An arginine on one helix of the target, a DUF1076 domain-containing protein from Enterobacteriaceae, lay against the light chain of the starting antibody Fv. Beside it ran a largely hydrophobic loop, with an acidic helical segment beyond. All structures and binding effects described here were computed, and none was measured.

Target sequence: MADSVENQLNGGNSFLDVFSTYMGQVISEFMHSNDNRIELLQRRLHSCSFLVNIEEMSYIDEALQCPITLAIPQRGVFLRNAEGSRVCSLYDEMALSRIINDGMHHPLSREPITLSMLVAREQCEFDCSIGHFTVRSDCYSV

Starting Fv: VH: QVQLQETGGGLVQPGASMKLSCKASGFDFRFYSMYWVRQRPGQGLEWVAWIRPLSGATDYNDKVKGRATITRDTSSNTAYLQMSSLTSEDTAVYYCARITLTSSYWGQGTTVTVSS VL: DIVLTQTPLTLPVSPGQRATISCRASQSLELLGINRLQWYQQKPGQPPKLLVYWGSRLQSGVPARFSGSGSGTDFTLTIHPVEPEDFATYFCQQLAQTPWTFGGGTKLEIK

Predicted structure:
């Protein structure tokens, strides 16, 4: 509500009007910044999503199963298991979109989801030696 | 448009076997686990068996382990539940279901009555 | 096995009032940041219908008068205002650990 007091306020309207306006501006600026971040994440999510082709991705169920639906996604997206991780997991696009819209943190790492965590399909490959999808390495390290 | 329909229920004598079918449409069986869940008269819901996507690996409630078999035919989009050595405790409505953390689709159920 | 205890077993309410149904789990249902609890409505002769997933998220097509809340071990389904078509049995289900068990149910009855 505009005023925070459960009962009617006593006098002094000009100070409360100024304070209410200021708080409304602060809240509006915070909501606008957060909406931009969510919109950018959603755009990245959709641009990285793809139709899952089981015949081309003949892996074990665990590797293809989305961690937050426990189903193999029809339209999926790879998400790094943590910021900077080469290991990624396959997520259902719609379920991950709901996580992002709700402002929830990364299911595995518990950190905020970032644009760099969302990886294009062609940048990920299944690594049989560890049994996980991995992001193709760029050898700039050290 | 996801639809599931169970068939194969009816009156069965104690000690006999049954085979239930679940025909699915509107989705690809290979992407989802399929479940059999039963409900005894006037009672709650109890899972019976499930079959994983792709691998087809199975698991069973301890009450039916050893006498139940869940299978599927992905070409006909049909799942099956076979049970042997039926008793009056197996009298129930049997549902097939597609259950995930974000969705749940159930058939109308088929009633199995084990006379005693 | 995870035991789900629903209270009350029967809940008489009048249309227009608030109904509150509790589901308590024997251990936490939170796994990978998701509360793995679902709420179902079941009418006689019909299969269960999913109302709420992830403990609190409303399934598409379910009226806004339904809401789920809670986390970990304690979950609540709230119906406000109760409509005549809402008189049914309500179940919770956990998907945190196999076997995926159900609560015993709460029958919502007209008062």
């Amino acid at each position: 509500m505009a005023d925070s007091v459960e009962n009617q306020l006593n006098g002094g309207n000009s100070f409360l009007d100024v304070f209410s306006t200021y708080m409304g501006q602060v809240i509006s600026e915070f909501m606008h910044s957060n909406d931009n971040r969510i919109e950018l994440l959603q755009r990245r999510l959709h641009s990285c999503s793809f139709l899952v082709n089981i015949e081309e991705m003949s892996y074990i169920d665990e590797a293809l199963q989305c961690p937050i639906t426990l189903a193999i996604p029809q339209r999926g997206v790879f998400l790094r298991n943590a910021e900077g991780s080469r290991v990624c997991s396959l997520y259902d696009e719609m379920a991950l979109s709901r996580i992002i819209n709700d402002g929830m943190h990364h299911p595995l790492s518990r950190e905020p989801i970032t644009l760099s965590m969302l990886v294009a399909r062609e940048q990920c490959e299944f690594d049989c030696s560890i049994g996980h999808f991995t992001v193709r390495s760029d050898c700039y390290s050290v | 448009q996801v639809q599931l329909q169970e068939t194969g229920g009816g009156l069965v004598q104690p000690g006999a076997s049954m085979k239930l079918s679940c025909k699915a449409s509107g989705f690809d069986f290979r992407f989802y686990s399929m479940y059999w869940v039963r409900q005894r008269p006037g009672q709650g819901l109890e899972w019976v068996a499930w079959i994983r996507p792709l691998s087809g690996a199975t698991d069973y409630n301890d009450k039916v382990k050893g006498r139940a078999t869940i299978t599927r035919d992905t070409s006909s989009n049909t799942a099956y539940l076979q049970m042997s050595s039926l008793t009056s405790e197996d009298t129930a409505v049997y549902y097939c279901a597609r259950i995930t953390l974000t969705s749940s689709y159930w058939g109308q159920g088929t009633t199995v009555t084990v006379s005693s | 096995d995870i035991v789900l205890t629903q209270t009350p077993l029967t809940l008489p309410v009048s249309p227009g009032q608030r109904a509150t149904i509790s589901c308590r789990a024997s251990q936490s249902l939170e796994l990978l940041g998701i509360n793995r609890l679902q709420w179902y409505q079941q009418k006689p002769g019909q299969p269960p219908k999913l109302l709420v997933y992830w403990g609190s998220r409303l399934q598409s097509g379910v009226p806004a008068r339904f809401s789920g809340s809670g986390s970990g071990t304690d979950f609540t389904l709230t119906i406000h205002p109760v409509e005549p078509e809402d008189f049914a049995t309500y179940f919770c289900q956990q998907l945190a650990q196999t076997p995926w068990t159900f609560g015993g149910g709460t029958k919502l009855e007209i008062k």

Numbering is sequential along each chain. Each round was compared with the baseline, the best design up to that point.

## Round 1: light L32R and Y53K

Light L32R with light Y53K scored far below the starting design, and the model could not place the variant reliably. Light L32 had rested against target L108, and light Y53 had hydrogen-bonded to target R98. Putting positive charges beside a leucine and an arginine was plausibly unfavorable, but the effects were not separated.

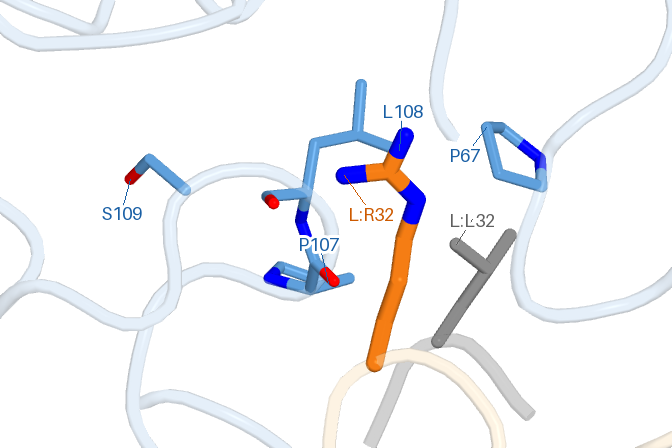
Light L32R, overlaid on the earlier design's pose, is shown near target P67, P107, L108 and S109, with the old side chain gray, the new one orange and target residues blue. Dashes in these pictures mark polar contacts in a single prediction; only those that persist from model to model count as bonds in the text.

## Round 2: light Y53E

Light Y53E was predicted to impair binding severely, leaving no dependable pose. Although glutamate complements the charge of target R98, it may have lacked the reach or aromatic surface of the tyrosine that hydrogen-bonded there.

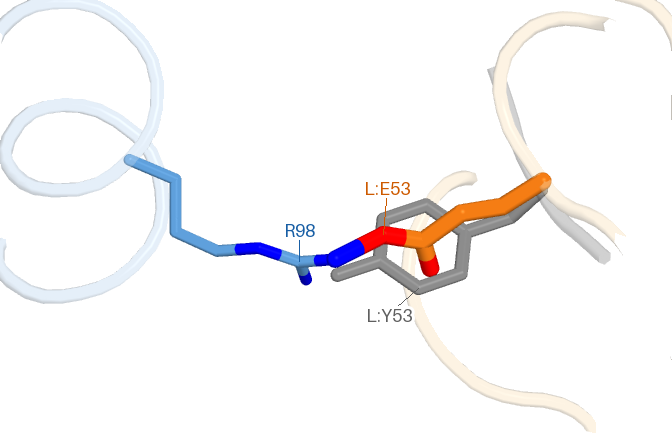
Light Y53E is shown with target R98.

## Round 3: heavy R30E

With heavy R30E, computed binding went down sharply and the pose became uncertain. The arginine had lain against target I54, next to target E55. Reversing its charge probably introduced repulsion while shortening the side chain available for packing.

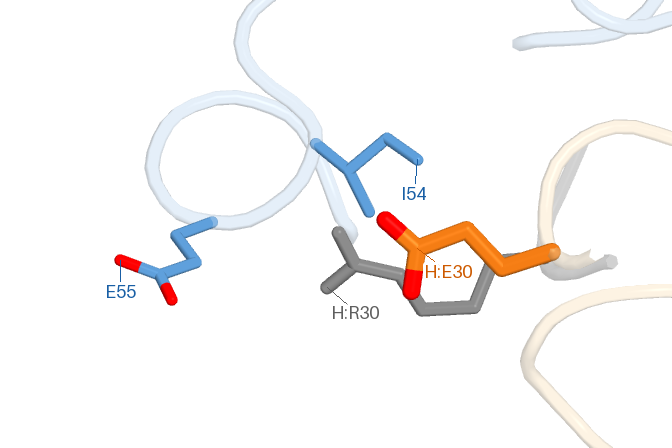
Heavy R30E is shown with target I54 and E55.

## Round 4: heavy F31Y and S55N

The variant carrying heavy F31Y and S55N was far less likely to bind, by the model, which found no trustworthy arrangement. Heavy F31 had nestled among target V52, I54, I72, P73 and Q74, and heavy S55 had hydrogen-bonded to target D61. Both replacements were larger and might have crowded their sites, but either could have been responsible.

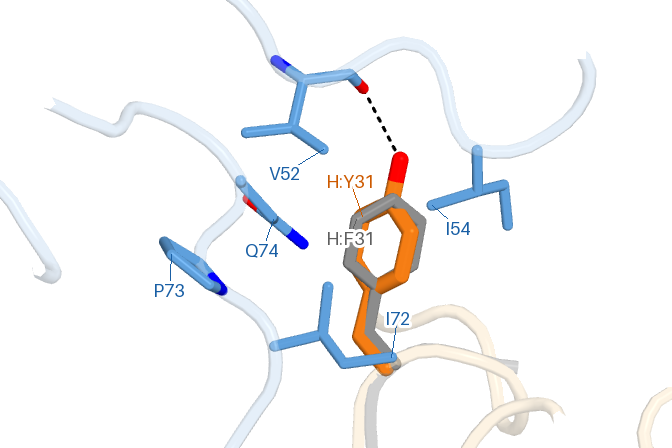
Heavy F31Y is shown with target V52, I54, I72, P73 and Q74.

## Round 5: heavy F31R and light G33S

Heavy F31R together with light G33S was predicted to improve binding, and the pair became the new baseline. The arginine kept most of the phenylalanine's packing and its main-chain hydrogen bond with target I72, while adding hydrogen bonds to the backbone of target V52 and P73. Light G33 had only grazed target M104 and P107, whereas serine lay against target P107 and hydrogen-bonded to its backbone and to target R110. Both substitutions supplied new polar contacts, so neither could be credited alone.

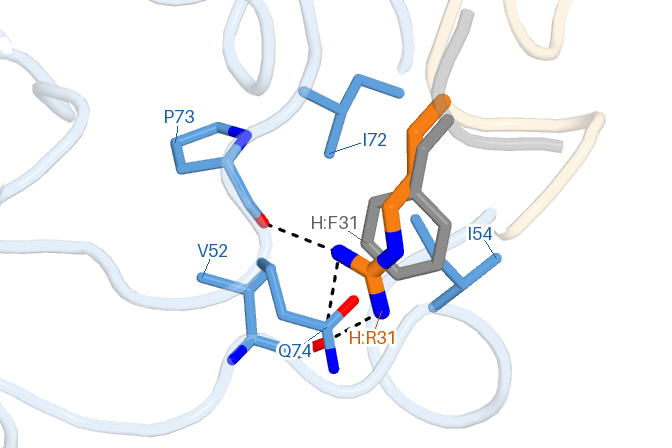
Heavy F31R is shown with target V52, I54, I72, P73 and Q74.

## Round 6: heavy L54Y and S55N

Heavy L54Y with heavy S55N scored below the baseline. The tyrosine kept the leucine's contacts with target I54 and S58 but exchanged target I72 for D61. The asparagine only brushed target D61 and E62, losing the packing and backbone-mediated hydrogen bond that serine had made with D61. These losses may have outweighed a contact gained between light W100 and target L70.

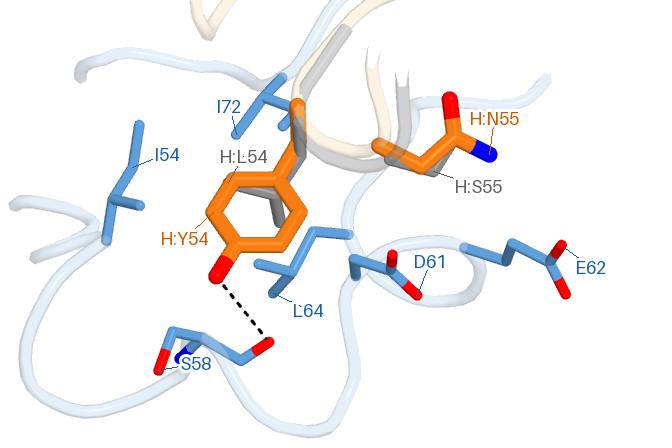
Heavy L54Y and S55N are shown with target I54, S58, D61, E62, L64 and I72.

## Round 7: heavy A57K

Computed binding went up with heavy A57K, which was carried forward. Alanine had made no lasting contact with the target, while lysine reached target E62 and formed a salt bridge. Charge pairing with the acidic helix was the likely source of the gain.

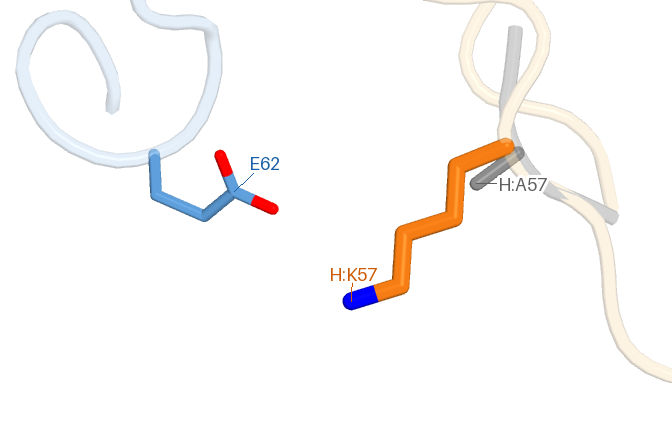
Heavy A57K is shown with target E62.

## Round 8: heavy S33F and light E30F, L32H and T98R

Combining heavy S33F with light E30F, L32H and T98R left predicted binding about level, and the baseline stood. Light H32 added target P107 to the leucine's contact with L108, and light S33 gained a hydrogen bond to the backbone of target H106. Heavy P53 and L54 also gained contact with target I72. However, light F30 gave up the glutamate's salt bridge with target R110, and heavy K57 lost its bridge with target E62. Heavy F33 only skimmed the target, and light R98 made no persistent contact. Gains and losses apparently cancelled.

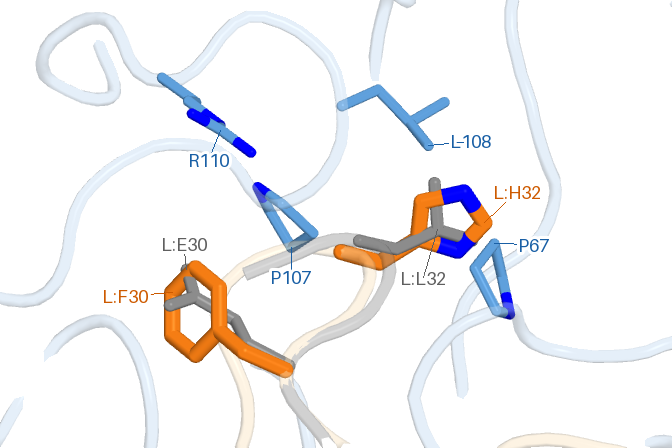
Light L32H and E30F are shown with target P67, P107, L108 and R110.

## Round 9: heavy S33F and light E30F, L32H and R36M

Heavy S33F with light E30F, L32H and R36M was predicted to bind better, and all four entered the baseline. Light M36 lost the arginine's hydrogen bond to the backbone of target P67, but light H32 now made one and lay against target P67 and L108. Light F30 replaced the salt bridge to target R110 with packing, while heavy F33 remained marginal. Elsewhere, light S33 bonded to the backbone of target H106, light L95 and W100 met target L70, and heavy S55 lost its packing against target D61.

Removing light R36 may have let the histidine reach target P67. This set also differed from round 8 in retaining light T98, so light R36M was not isolated.

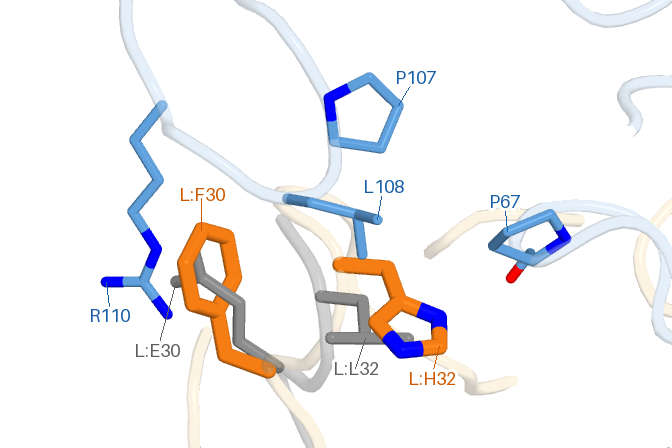
Light L32H and E30F are shown with target P67, P107, L108 and R110.

## Round 10: light Y53Q and W54Y

Light Y53Q and W54Y together were predicted to impair binding. Glutamine lost the hydrogen bond to target R98. Tyrosine at light 54 preserved the bond to the backbone of target I68, but not the tryptophan's packing against target I68, A95, R98 and I99, suggesting that the larger ring mattered. Heavy T102 gained contact with target T69, while heavy R52 lost its salt bridge with target E62.

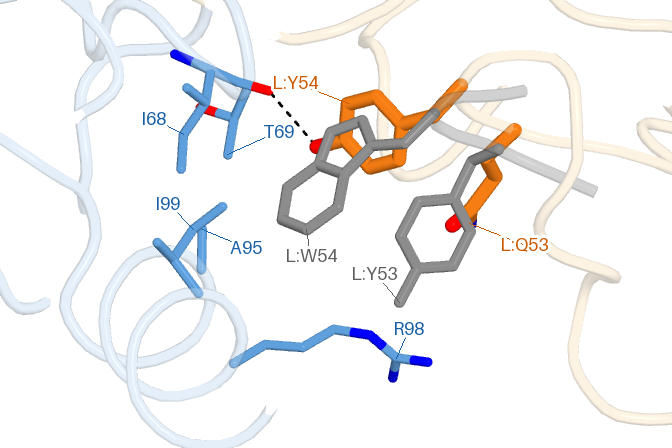
Light W54Y and Y53Q are shown with target I68, T69, A95, R98 and I99.

## Round 11: light W100Y

Light W100Y scored about the same as the baseline and was not kept. The smaller ring only grazed target L70, and light L95 also lost contact with that leucine. This packing therefore seemed to contribute little.

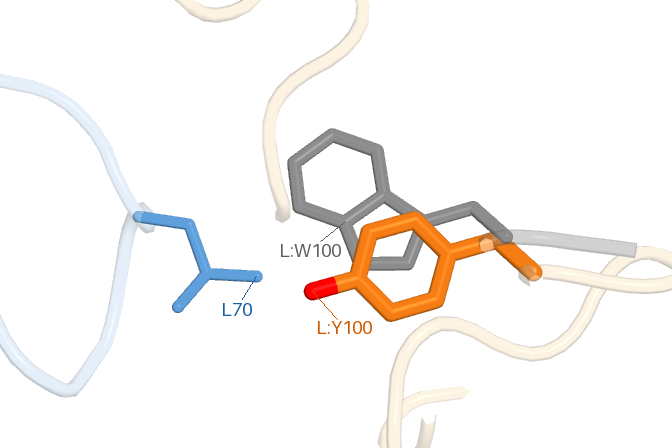
Light W100Y is shown with target L70.

## Round 12: heavy R30Q, R31L, K57Y and L101M

Heavy R30Q, R31L, K57Y and L101M gave a variant predicted to bind far worse, with no reliable placement. The set removed the charges that paired heavy R30 with target E55 and heavy K57 with target E62, along with the heavy R31 side chain that bonded to target backbone. It also altered heavy L101, which had lain along target I68, T69 and L70. The individual costs were unresolved.

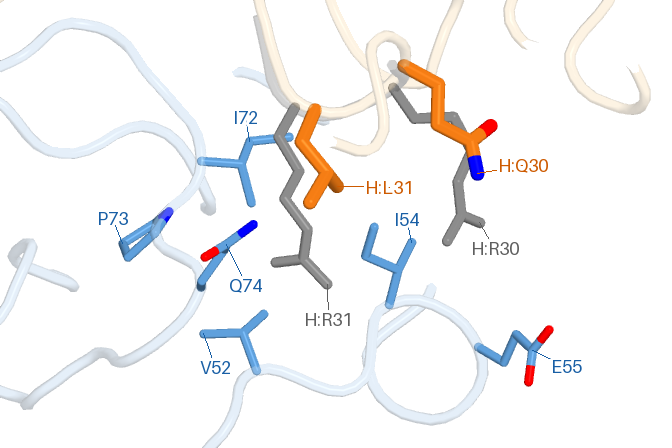
Heavy R31L and R30Q are shown with target V52, I54, E55, I72, P73 and Q74.

## Round 13: heavy P53A

Computed binding was essentially unchanged by heavy P53A, and the proline was retained. Neither residue made sustained contact with the target, consistent with a tolerant position.

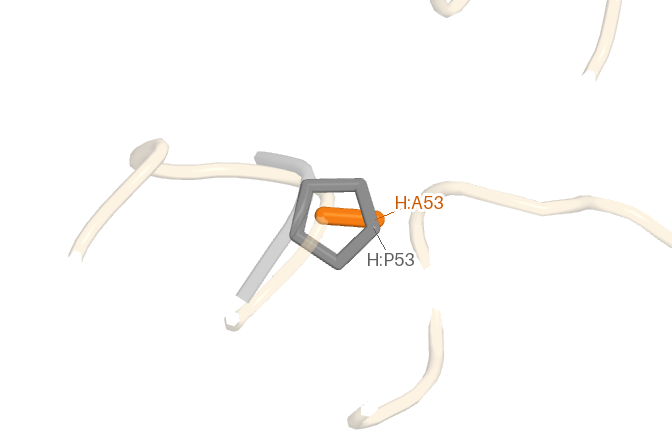
Heavy P53A is shown, with no target residue close enough to draw.

## Round 14: heavy R52Y

Heavy R52Y made the Fv less likely to bind, by the model. Tyrosine kept the hydrogen bond to target Q65 and lay against target E62 and Q65, but could not reproduce the arginine's salt bridges with target D61 and E62. The missing charge probably outweighed the new packing, including that of heavy L54 against target S58.

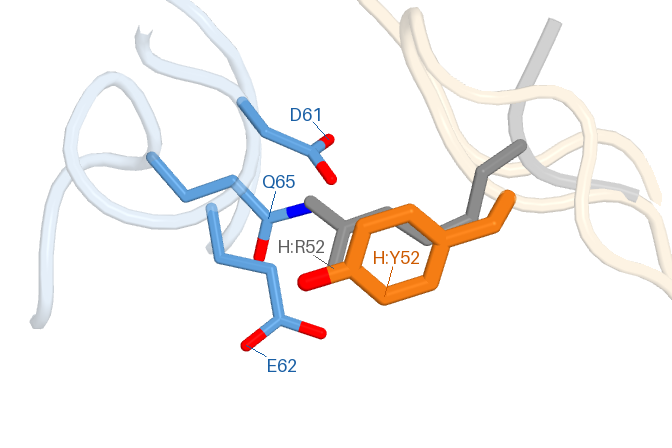
Heavy R52Y is shown with target D61, E62 and Q65.

## Round 15: heavy P53A and S103D

Heavy P53A with heavy S103D scored level with the baseline and was not adopted. Neither position engaged the target consistently, before or after. Heavy R52 lost its bridge with target E62 and light L95 its contact with target L70, without evident cost.

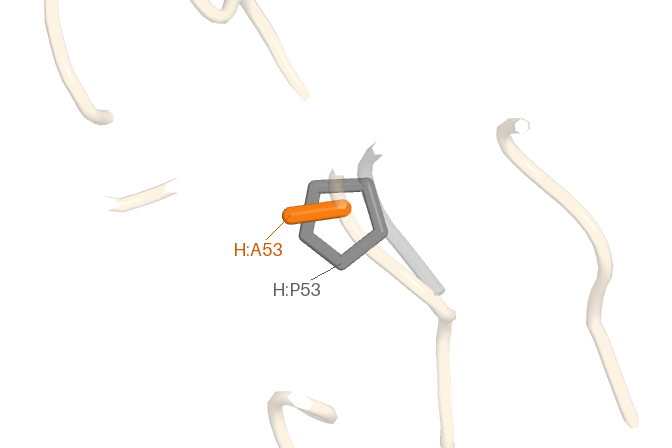
Heavy P53A is shown without target residues, as none lies close enough.

## Final design and preferences of the site

The round 9 design was the best overall, with a confidently modelled interface and far better predicted binding than the start. It carried heavy F31R, S33F and A57K and light E30F, L32H, G33S and R36M.

Final Fv: VH: QVQLQETGGGLVQPGASMKLSCKASGFDFRRYFMYWVRQRPGQGLEWVAWIRPLSGKTDYNDKVKGRATITRDTSSNTAYLQMSSLTSEDTAVYYCARITLTSSYWGQGTTVTVSS VL: DIVLTQTPLTLPVSPGQRATISCRASQSLFLHSINMLQWYQQKPGQPPKLLVYWGSRLQSGVPARFSGSGSGTDFTLTIHPVEPEDFATYFCQQLAQTPWTFGGGTKLEIK

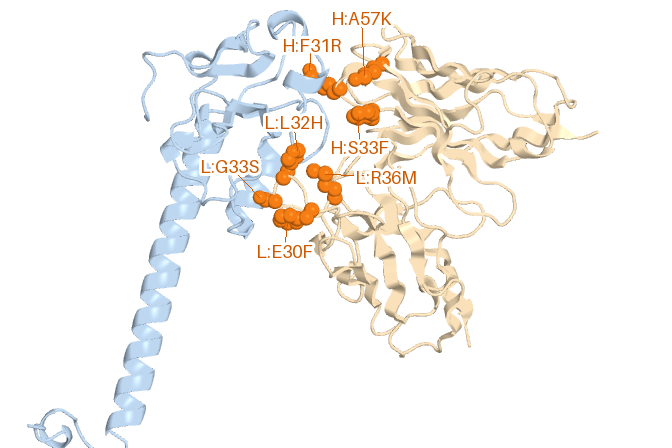
The final complex is shown with the target pale blue, the binder pale orange and side chains that differ from the start as orange spheres.

The predictions favored positive side chains at heavy 30, 52 and 57, facing target E55, D61 and E62. They also favored side chains that hydrogen-bonded to exposed loop backbone, namely heavy R31 and light H32 and S33, although these were only tested in combinations. Around target R98, the preferred residues were light Y53 and the broad ring of light W54. Heavy L54 and L101 supplied hydrophobic packing against target I54 and I68 to L70, respectively, and a small serine at heavy 55 suited target D61.

Heavy 53 and 103 and light 100 tolerated the substitutions tried. The predictions argued against an acid at heavy 30 and against losing the charge at heavy 52, and every variant that replaced light Y53 or carried heavy S55N scored below its baseline.